Side-chain changes in a nanobody against an Adlercreutzia RyR domain-containing protein

The nanobody covers a largely helical surface on the RyR domain-containing protein from Adlercreutzia. One part of this surface is a hydrophobic patch of leucine, isoleucine and alanine, and the other is a charged stretch where arginines and glutamates lie close together. All structures here are generated by a model, and all effects on binding are predicted from those interfaces rather than measured.

The target sequence, which may be one domain of the protein, is MLPFSYSCAAFTASEVECLAILEHRRWLRERQHAGWRYGVMKDVATKRSPYLVPWEELPDRAKEWNRSAVRSIPSLLASVNLAVVK

The starting nanobody is QVQLQESGGGLVQAGGSLRLSCTVSGRTDGISLIGWFRQAAGKGREFVAAMIWQGTTAYHTDSVKGRFTISKDSAKNTMYLQMNSLKPEDTAVYYCAHILLKFDGGDPDENFNWGQGTQVTVSS

Predicted complex (target, then binder):
Amino acid sequence: MLPFSYSCAAFTASEVECLAILEHRRWLRERQHAGWRYGVMKDVATKRSPYLVPWEELPDRAKEWNRSAVRSIPSLLASVNLAVVK
Amino acid sequence: QVQLQESGGGLVQAGGSLRLSCTVSGRTDGISLIGWFRQAAGKGREFVAAMIWQGTTAYHTDSVKGRFTISKDSAKNTMYLQMNSLKPEDTAVYYCAHILLKFDGGDPDENFNWGQGTQVTVSS
């Protein structure tokens, strides 16, 4: 039983796609603010990532990482419903 | 970041109704929840209702389900909590909150932004 009064309905595919794009945009801005730039291979020492590209240029597997994060939102909210918020 | 301004609290008799408003200003990147928490005297804050700001999905705690309805007017950047069939146990300070959902392990405290609170008092 979910602590919130969820409808238990999953997001539609269209909703997942729209929200996944928003999450990628958030991640891009956060990385760029922290000094990360595009690079062909990930390199933490030089702050390079091949995923610092617009959504349209992400490989399908990286798009799916974002979609999976969106699909996890209902479960995440259920798991924190009883937490005291400071 | 995001600034939140609540209004609409007050004194009402049991069985009555109130509508709380929360005006959202500032930039909202990514996916966020915006919603209501309440704090009765001598208790911690508890969740009441929330919605995905960038979508239409809403959540309500069981004790207010069927009585409270969360909604938004995107043109006015305002979220509402319609509170019907109010009971004395609904008496509390109601806080609007914005919670940014991050999936890369950021600091949880940075994800929360709170309004100033508005008092709701339900007399019997």

Numbering runs sequentially along each chain and follows no antibody scheme. In the starting design, the binder's Ile31 and Leu33 (CDR1), Gln54 and Tyr59 (CDR2), and Leu101 and Phe103 (CDR3) together cover target Leu19, Leu22, Ala69, Ile73 and Leu77. Binder Asp29, Lys102 and Asp104 form salt bridges with target Arg29, Glu30 and Arg26, respectively. Every change is in the binder, and each mutant is made from, and compared with, the running best.

Changing leucine 101 to threonine and aspartate 104 to alanine lowers predicted affinity. The leucine rests on target Ile73, and the aspartate pairs with target Arg26 and touches Trp27. Both replacements are smaller and may fill these sites less well. The mutant cannot be placed reliably on the target, so either loss is only a possible cause. Neither change is kept.

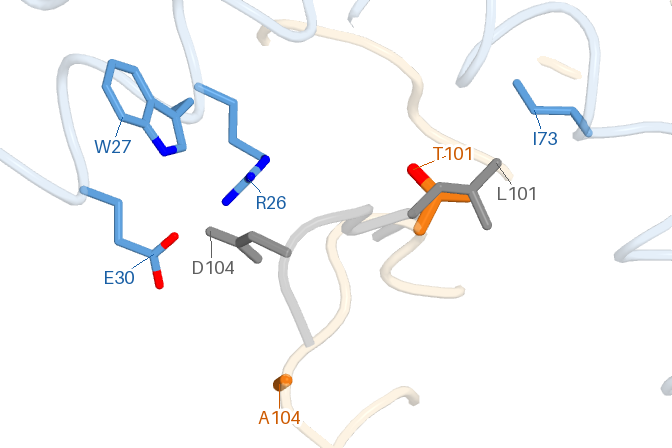
Leucine 101 to threonine and aspartate 104 to alanine, laid onto the earlier pose, with old side chains gray, new ones orange, and target Arg26, Trp27, Glu30 and Ile73 blue. In every panel, a dashed line is a polar contact in that particular model; some don't hold up in repeat predictions, and the text doesn't count them.

A mutant with glutamine 54 to leucine and aspartate 104 to glycine is predicted to bind more weakly. In the starting design, binder Gln54 rests on target Leu22. Leucine would seem to suit that neighbor, but glycine leaves no side chain facing target Arg26 and Trp27 and may loosen CDR3. The mutant's position is uncertain, and the two effects cannot be separated.

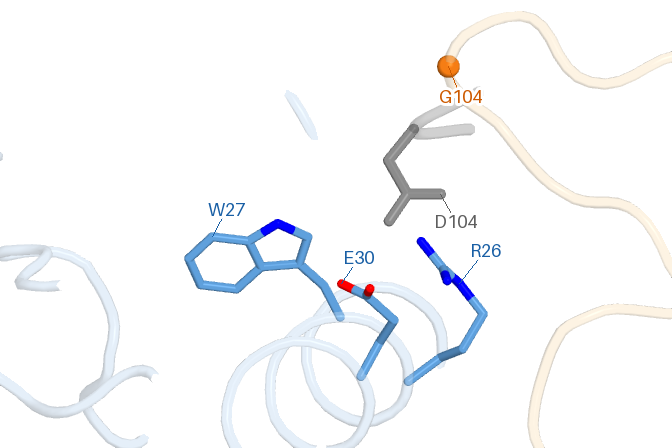
Aspartate 104 to glycine, beside target Arg26, Trp27 and Glu30.

With arginine 27 to tryptophan and lysine 102 to methionine, predicted affinity rises. Binder Arg27, in CDR1, lies near the like charge of target Arg29, whereas tryptophan makes no lasting contact. Methionine gives up the lysine's salt bridge to target Glu30 but still lies against Arg26, now without a competing charge. The binder shifts, bringing its Asp29 against target Arg25 and its Lys65 into a hydrogen bond with target Ser5. Relief of repulsion at either site may explain the gain. This mutant becomes the running best.

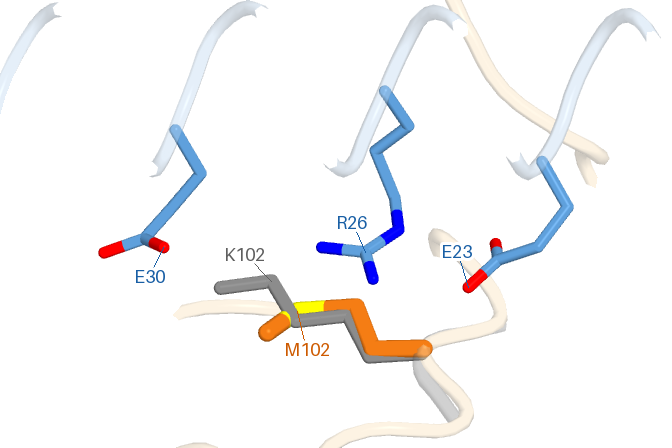
Lysine 102 to methionine, with target Glu23, Arg26 and Glu30.

Tyrosine 59 to histidine, together with leucine 101 to valine, gives a poorer predicted binder. In the running best, the tyrosine lies against target Tyr6 and Leu77, and the leucine against target Ile73. Both replacements are smaller, and histidine is more polar, so they may cover this surface less well, although no dependable model of the complex confirms it.

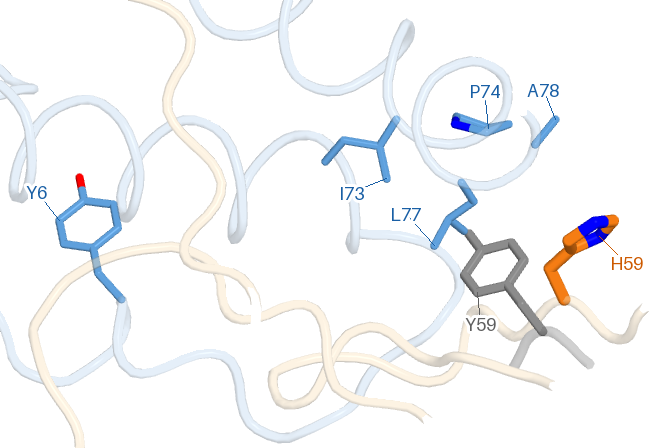
Tyrosine 59 to histidine, near target Tyr6, Ile73, Pro74 and Leu77.

Changing methionine 102 to proline and aspartate 109 to glycine makes predicted affinity fall sharply. The methionine contacts target Arg26, and the aspartate forms a salt bridge with target Lys86. Besides removing those side chains, the changes stiffen CDR3 at one point and free it at another, which may distort the loop. No clear binding arrangement emerges.

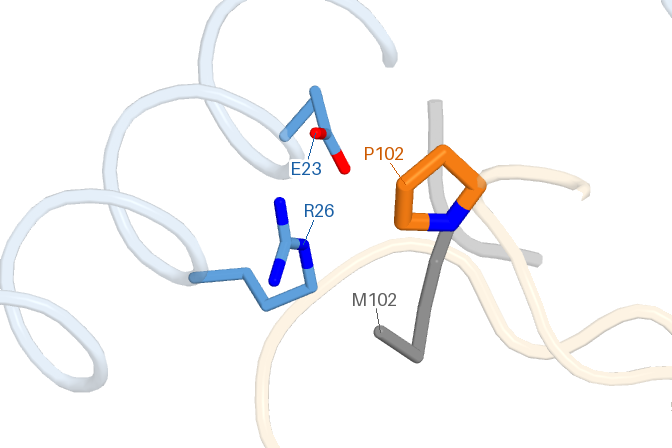
Methionine 102 to proline, beside target Glu23 and Arg26.

The single change of leucine 100 to asparagine decreases predicted affinity. The leucine leans on target Arg26, whose side chain has a hydrocarbon stretch beneath its charged tip. A polar amide may be a poorer partner for it or may support CDR3 less well, but the mutant's own contacts are unresolved.

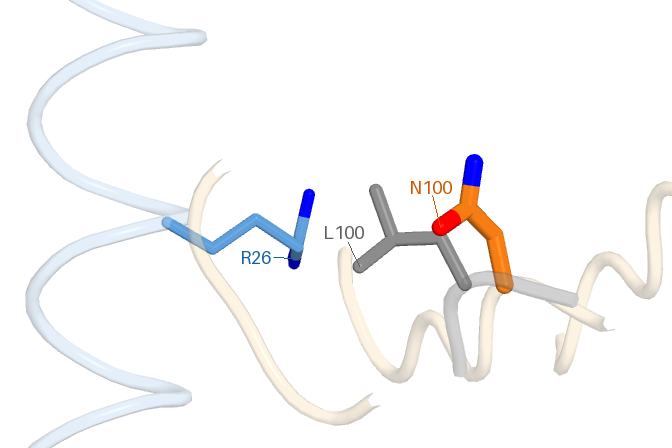
Leucine 100 to asparagine, next to target Arg26.

A mutant combining methionine 102 to proline with aspartate 104 to glycine is expected to be a much weaker binder. Both original residues engage target Arg26, one by packing and the other by a salt bridge, and the aspartate also touches target Trp27. The mutant has no trustworthy placement. Lost contacts and an altered CDR3 backbone are both plausible causes.

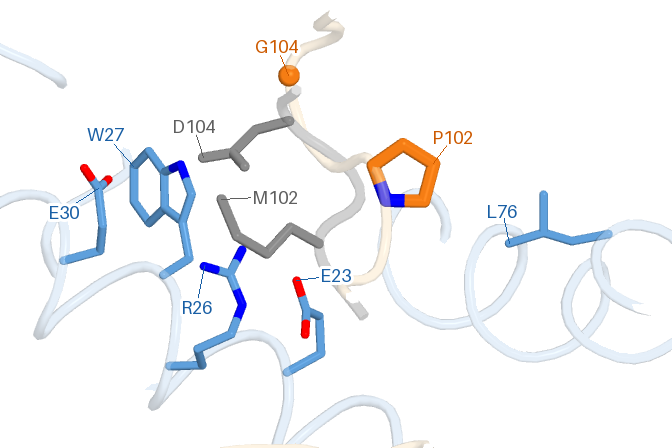
Methionine 102 to proline and aspartate 104 to glycine, with target Glu23, Arg26, Trp27 and Glu30.

Changing glutamate 110 to leucine, in CDR3, yields a mutant predicted to bind more tightly. The glutamate has no consistent partner, whereas leucine settles against target Val80, apparently extending the hydrophobic interface. Elsewhere, binder Pro108 meets target Leu76, binder Asp29 meets target Arg26, and the backbone of binder Phe103 gains a hydrogen bond to target Glu23. The change is carried forward in the new running best.

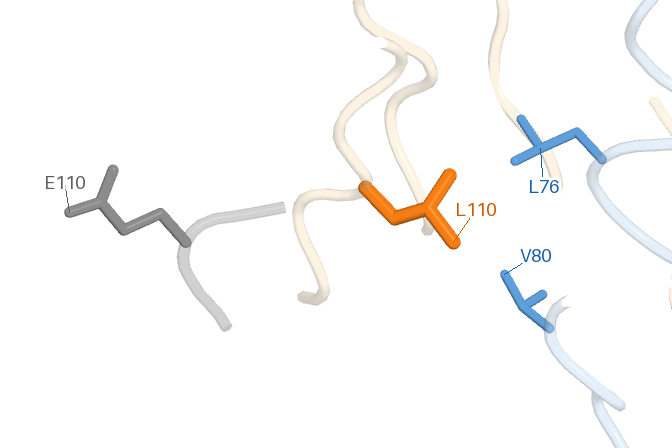
Glutamate 110 to leucine, with the old binder laid onto the new pose, near target Leu76 and Val80.

Leucine 101 to isoleucine leaves predicted affinity about the same. Both isomers sit against target Ile73, which seems to accept either shape. Binder Thr57 gains a contact with target Cys8, while binder Trp114 loses one with target Lys86. The running best is unchanged.

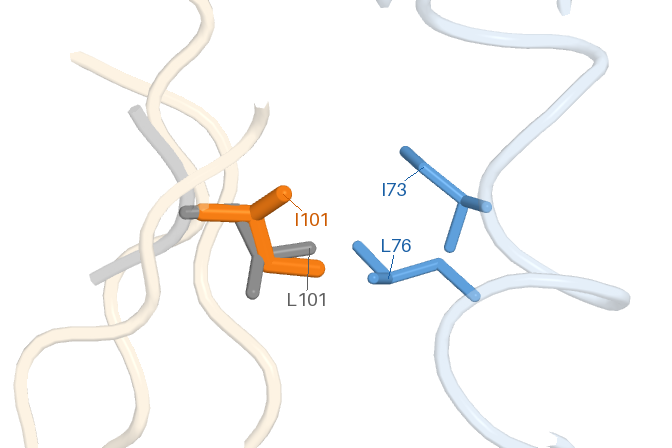
Leucine 101 to isoleucine, beside target Ile73 and Leu76.

Aspartate 29 to phenylalanine in CDR1, paired with phenylalanine 112 to glutamate in CDR3, makes a far poorer predicted binder. The aspartate touches target Arg26 and forms a salt bridge with Arg29, while the original phenylalanine rests on target Val85. The mutant thus removes a complementary charge at one site and puts a charge beside a hydrophobic residue at the other. Either could be responsible, and its binding position remains undetermined.

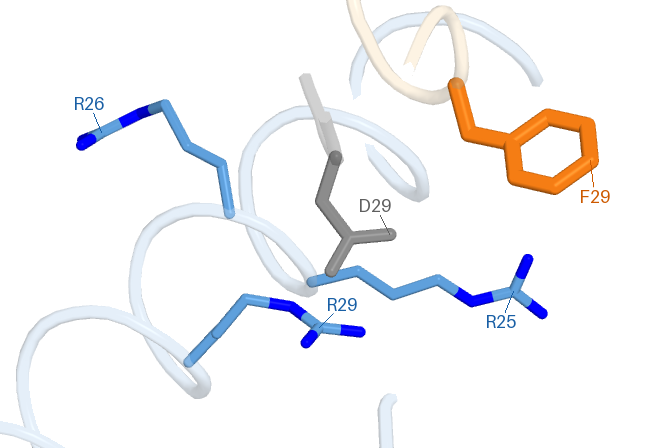
Aspartate 29 to phenylalanine, laid onto the earlier pose, with target Arg25, Arg26 and Arg29.

With leucine 101 to isoleucine and aspartate 109 to arginine, predicted affinity increases. Isoleucine keeps the contact with target Ile73, and in this background neither residue at binder position 109 holds a stable contact. Binder Ile52 gains target Leu19, while binder Phe112 and Trp114 lose target Val85 and Lys86. Because isoleucine alone makes little difference, the arginine or the combination probably accounts for the gain, though the contacts do not show how. Both changes enter the running best.

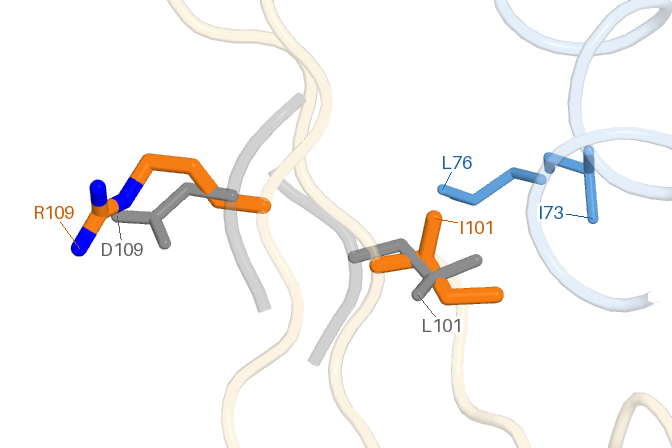
Leucine 101 to isoleucine and aspartate 109 to arginine, with target Ile73 and Leu76.

Changing methionine 102 to aspartate causes a large fall in predicted affinity. Methionine lies along target Arg26, but aspartate finds no regular partner despite its complementary charge. It may be too short, or be repelled by target Glu23 and Glu30. The binder moves, and although its Leu110 reaches target Leu76, its Phe103 loses the backbone hydrogen bond to target Glu23.

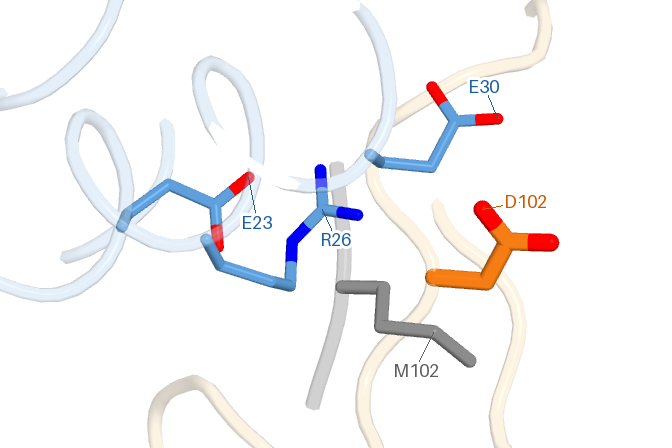
Methionine 102 to aspartate, among target Glu23, Arg26 and Glu30.

The mutant with tyrosine 59 to leucine and leucine 110 to glutamate is predicted to bind more weakly. Binder Leu59 keeps target Phe4 and Leu77 and adds Tyr6, but the restored glutamate lets go of target Val80. In the shifted complex, binder Pro108 meets Val80 instead, and binder Arg109 hydrogen-bonds to the backbone of target Asn81. However, binder Phe103 loses its hydrogen bond to target Glu23, and binder Asp104 parts from both the repelling Glu23 and its partner Arg26. Reversing the earlier gain at position 110 probably contributes.

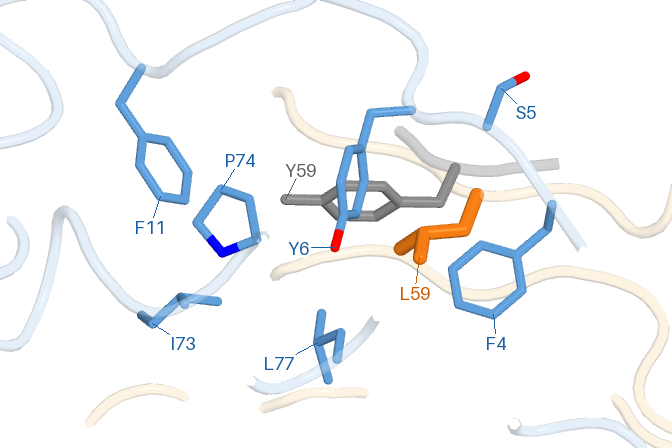
Tyrosine 59 to leucine, near target Phe4, Tyr6, Phe11 and Leu77.

Isoleucine 101 to proline and methionine 102 to proline together give a much poorer predicted binder. The replaced side chains contact target Ile73 and Arg26, respectively. Consecutive prolines restrict the backbone severely and may keep CDR3 from fitting this surface, though where the mutant sits is unclear.

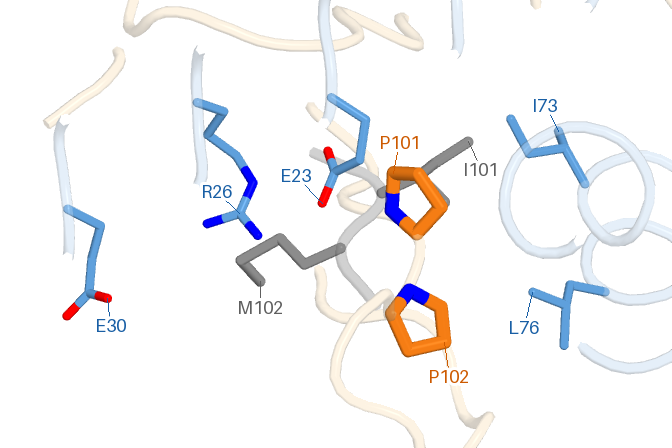
Isoleucine 101 to proline and methionine 102 to proline, with target Glu23, Arg26, Glu30, Ile73 and Leu76.

With tyrosine 59 to phenylalanine and leucine 110 to proline, predicted affinity decreases greatly. Phenylalanine keeps target Leu77 and trades Phe4 for Tyr6 and Pro74, while proline touches target Leu76 as well as Val80. Binder Thr57 and Asp62 even gain hydrogen bonds to target Glu15 and Ser5. These contacts do not explain the result; backbone strain from proline or loss of the tyrosine hydroxyl might.

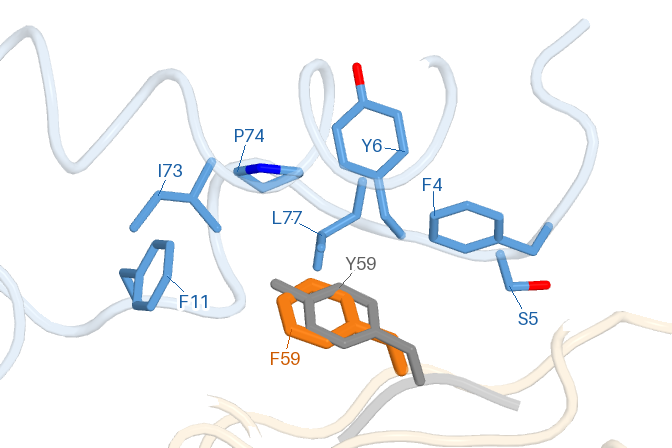
Tyrosine 59 to phenylalanine, near target Phe4, Tyr6, Pro74 and Leu77.

A mutant carrying only methionine 102 to proline is predicted to bind far more weakly. Proline still touches target Arg26, but the binder shifts, its Tyr59 leaving target Phe4 and its Leu110 reaching target Leu76. The rigid ring probably distorts CDR3, and this change alone could account for the large losses in the earlier mutants that contain it.

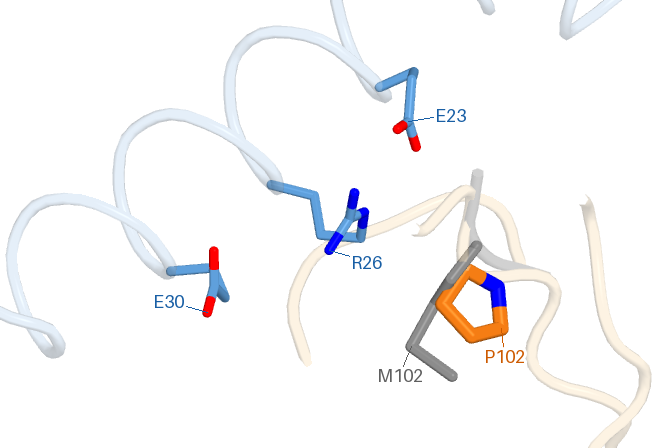
Methionine 102 to proline, among target Glu23, Arg26 and Glu30.

Changing aspartate 104 to phenylalanine has little effect on predicted affinity. The salt bridge to target Arg26 goes, but so does the repulsion from target Glu23 and Glu30, and the ring lies against Glu30. The backbone of binder Phe103 gains a hydrogen bond to target Arg26, binder Asp62 gains one to target Ser5, and binder Phe112 returns to target Val85. Gains and losses appear to cancel, and the running best keeps its aspartate.

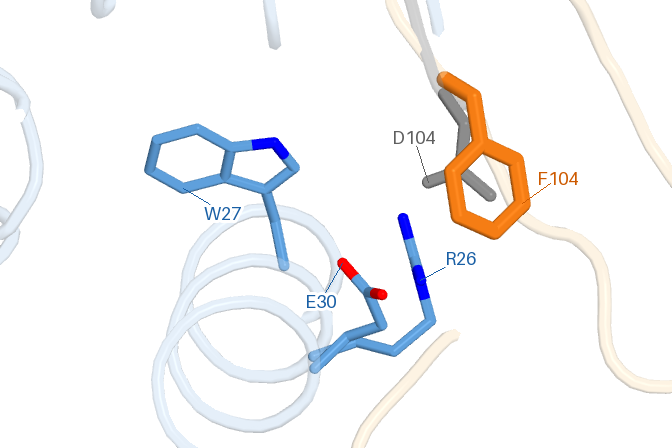
Aspartate 104 to phenylalanine, beside target Arg26, Trp27 and Glu30.

The mutant with leucine 100 to arginine and isoleucine 101 to methionine is expected to be a weaker binder. The leucine only grazes target Arg26, and arginine brings a like charge close to it, while methionine preserves the contact with target Ile73. Binder Arg109 gains a salt bridge to target Glu30, but binder Tyr59 loses target Phe4. The new repulsion is a plausible cause, although neither change is tested alone.

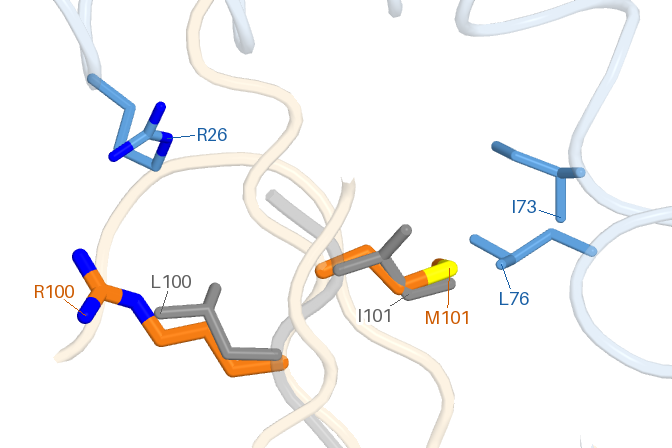
Leucine 100 to arginine and isoleucine 101 to methionine, with target Arg26, Ile73 and Leu76.

On changing glycine 30 to histidine in CDR1 and proline 108 to threonine in CDR3, predicted affinity falls steeply. The glycine just brushes target Leu22 and Arg26, whereas histidine rests against Arg26; threonine retains the proline's contact with target Leu76. Binder Tyr59 and Met102 lose target Phe4 and Arg26, and binder Phe103 loses its hydrogen bond to target Glu23. Histidine may crowd the methionine out, or replacing glycine and proline may reshape the loops.

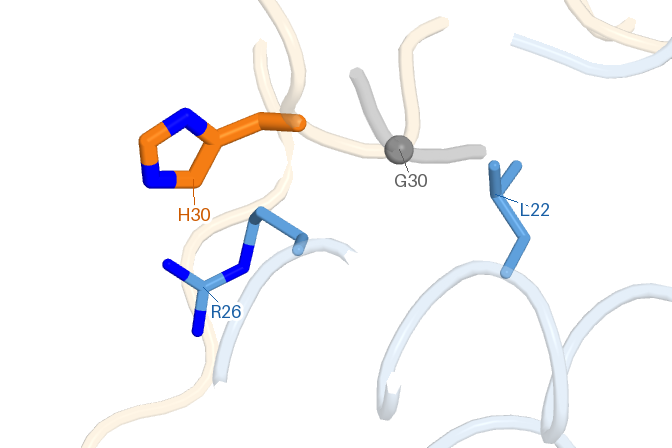
Glycine 30 to histidine, near target Leu22 and Arg26.

The best design overall carries arginine 27 to tryptophan, leucine 101 to isoleucine, lysine 102 to methionine, aspartate 109 to arginine and glutamate 110 to leucine. It is predicted to bind far more tightly than the starting nanobody, and its interface is modelled with moderate confidence.

Its sequence is QVQLQESGGGLVQAGGSLRLSCTVSGWTDGISLIGWFRQAAGKGREFVAAMIWQGTTAYHTDSVKGRFTISKDSAKNTMYLQMNSLKPEDTAVYYCAHILIMFDGGDPRLNFNWGQGTQVTVSS

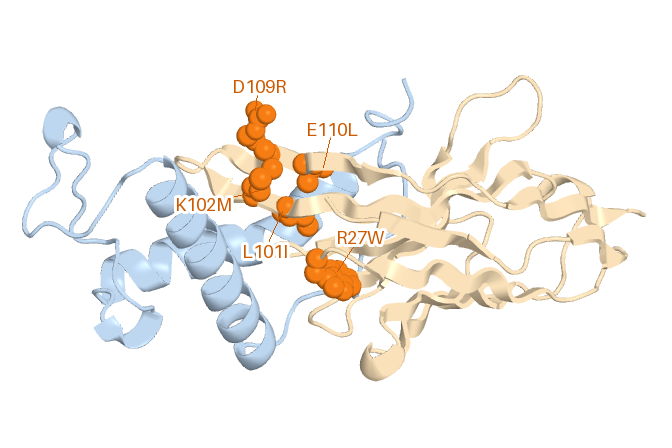
The whole final complex, with the target pale blue, the binder pale orange, and side chains that differ from the start as orange spheres.

The predictions favor a binder that covers the target's hydrophobic patch with sizable nonpolar side chains. Binder Ile31, Ile101 and Phe103 gather on target Ile73, Ile52 meets target Phe11 and Leu19, and Leu33 and Tyr59 cover target Leu77. Binder Pro108 and Leu110 extend the interface to target Leu76 and Val80, and leucine at 110 is the only gain traced to a single change. Binder position 101 accepts leucine or isoleucine, and tyrosine remains the preferred choice at 59, although its replacements appear only alongside other changes.

At the charged stretch, the predictions favor a long, flexible, uncharged side chain at binder position 102 against target Arg26, with leucine at 100 and an aspartate at 29 paired with target Arg29. Binder position 104 accepts aspartate or phenylalanine, so its salt bridge appears replaceable. The clearest things to avoid are proline or aspartate at 102 and asparagine at 100. Paired changes also argue, less firmly, against arginine at 100, smaller residues at 101 and 104, and replacing binder Gly30 and Pro108 together.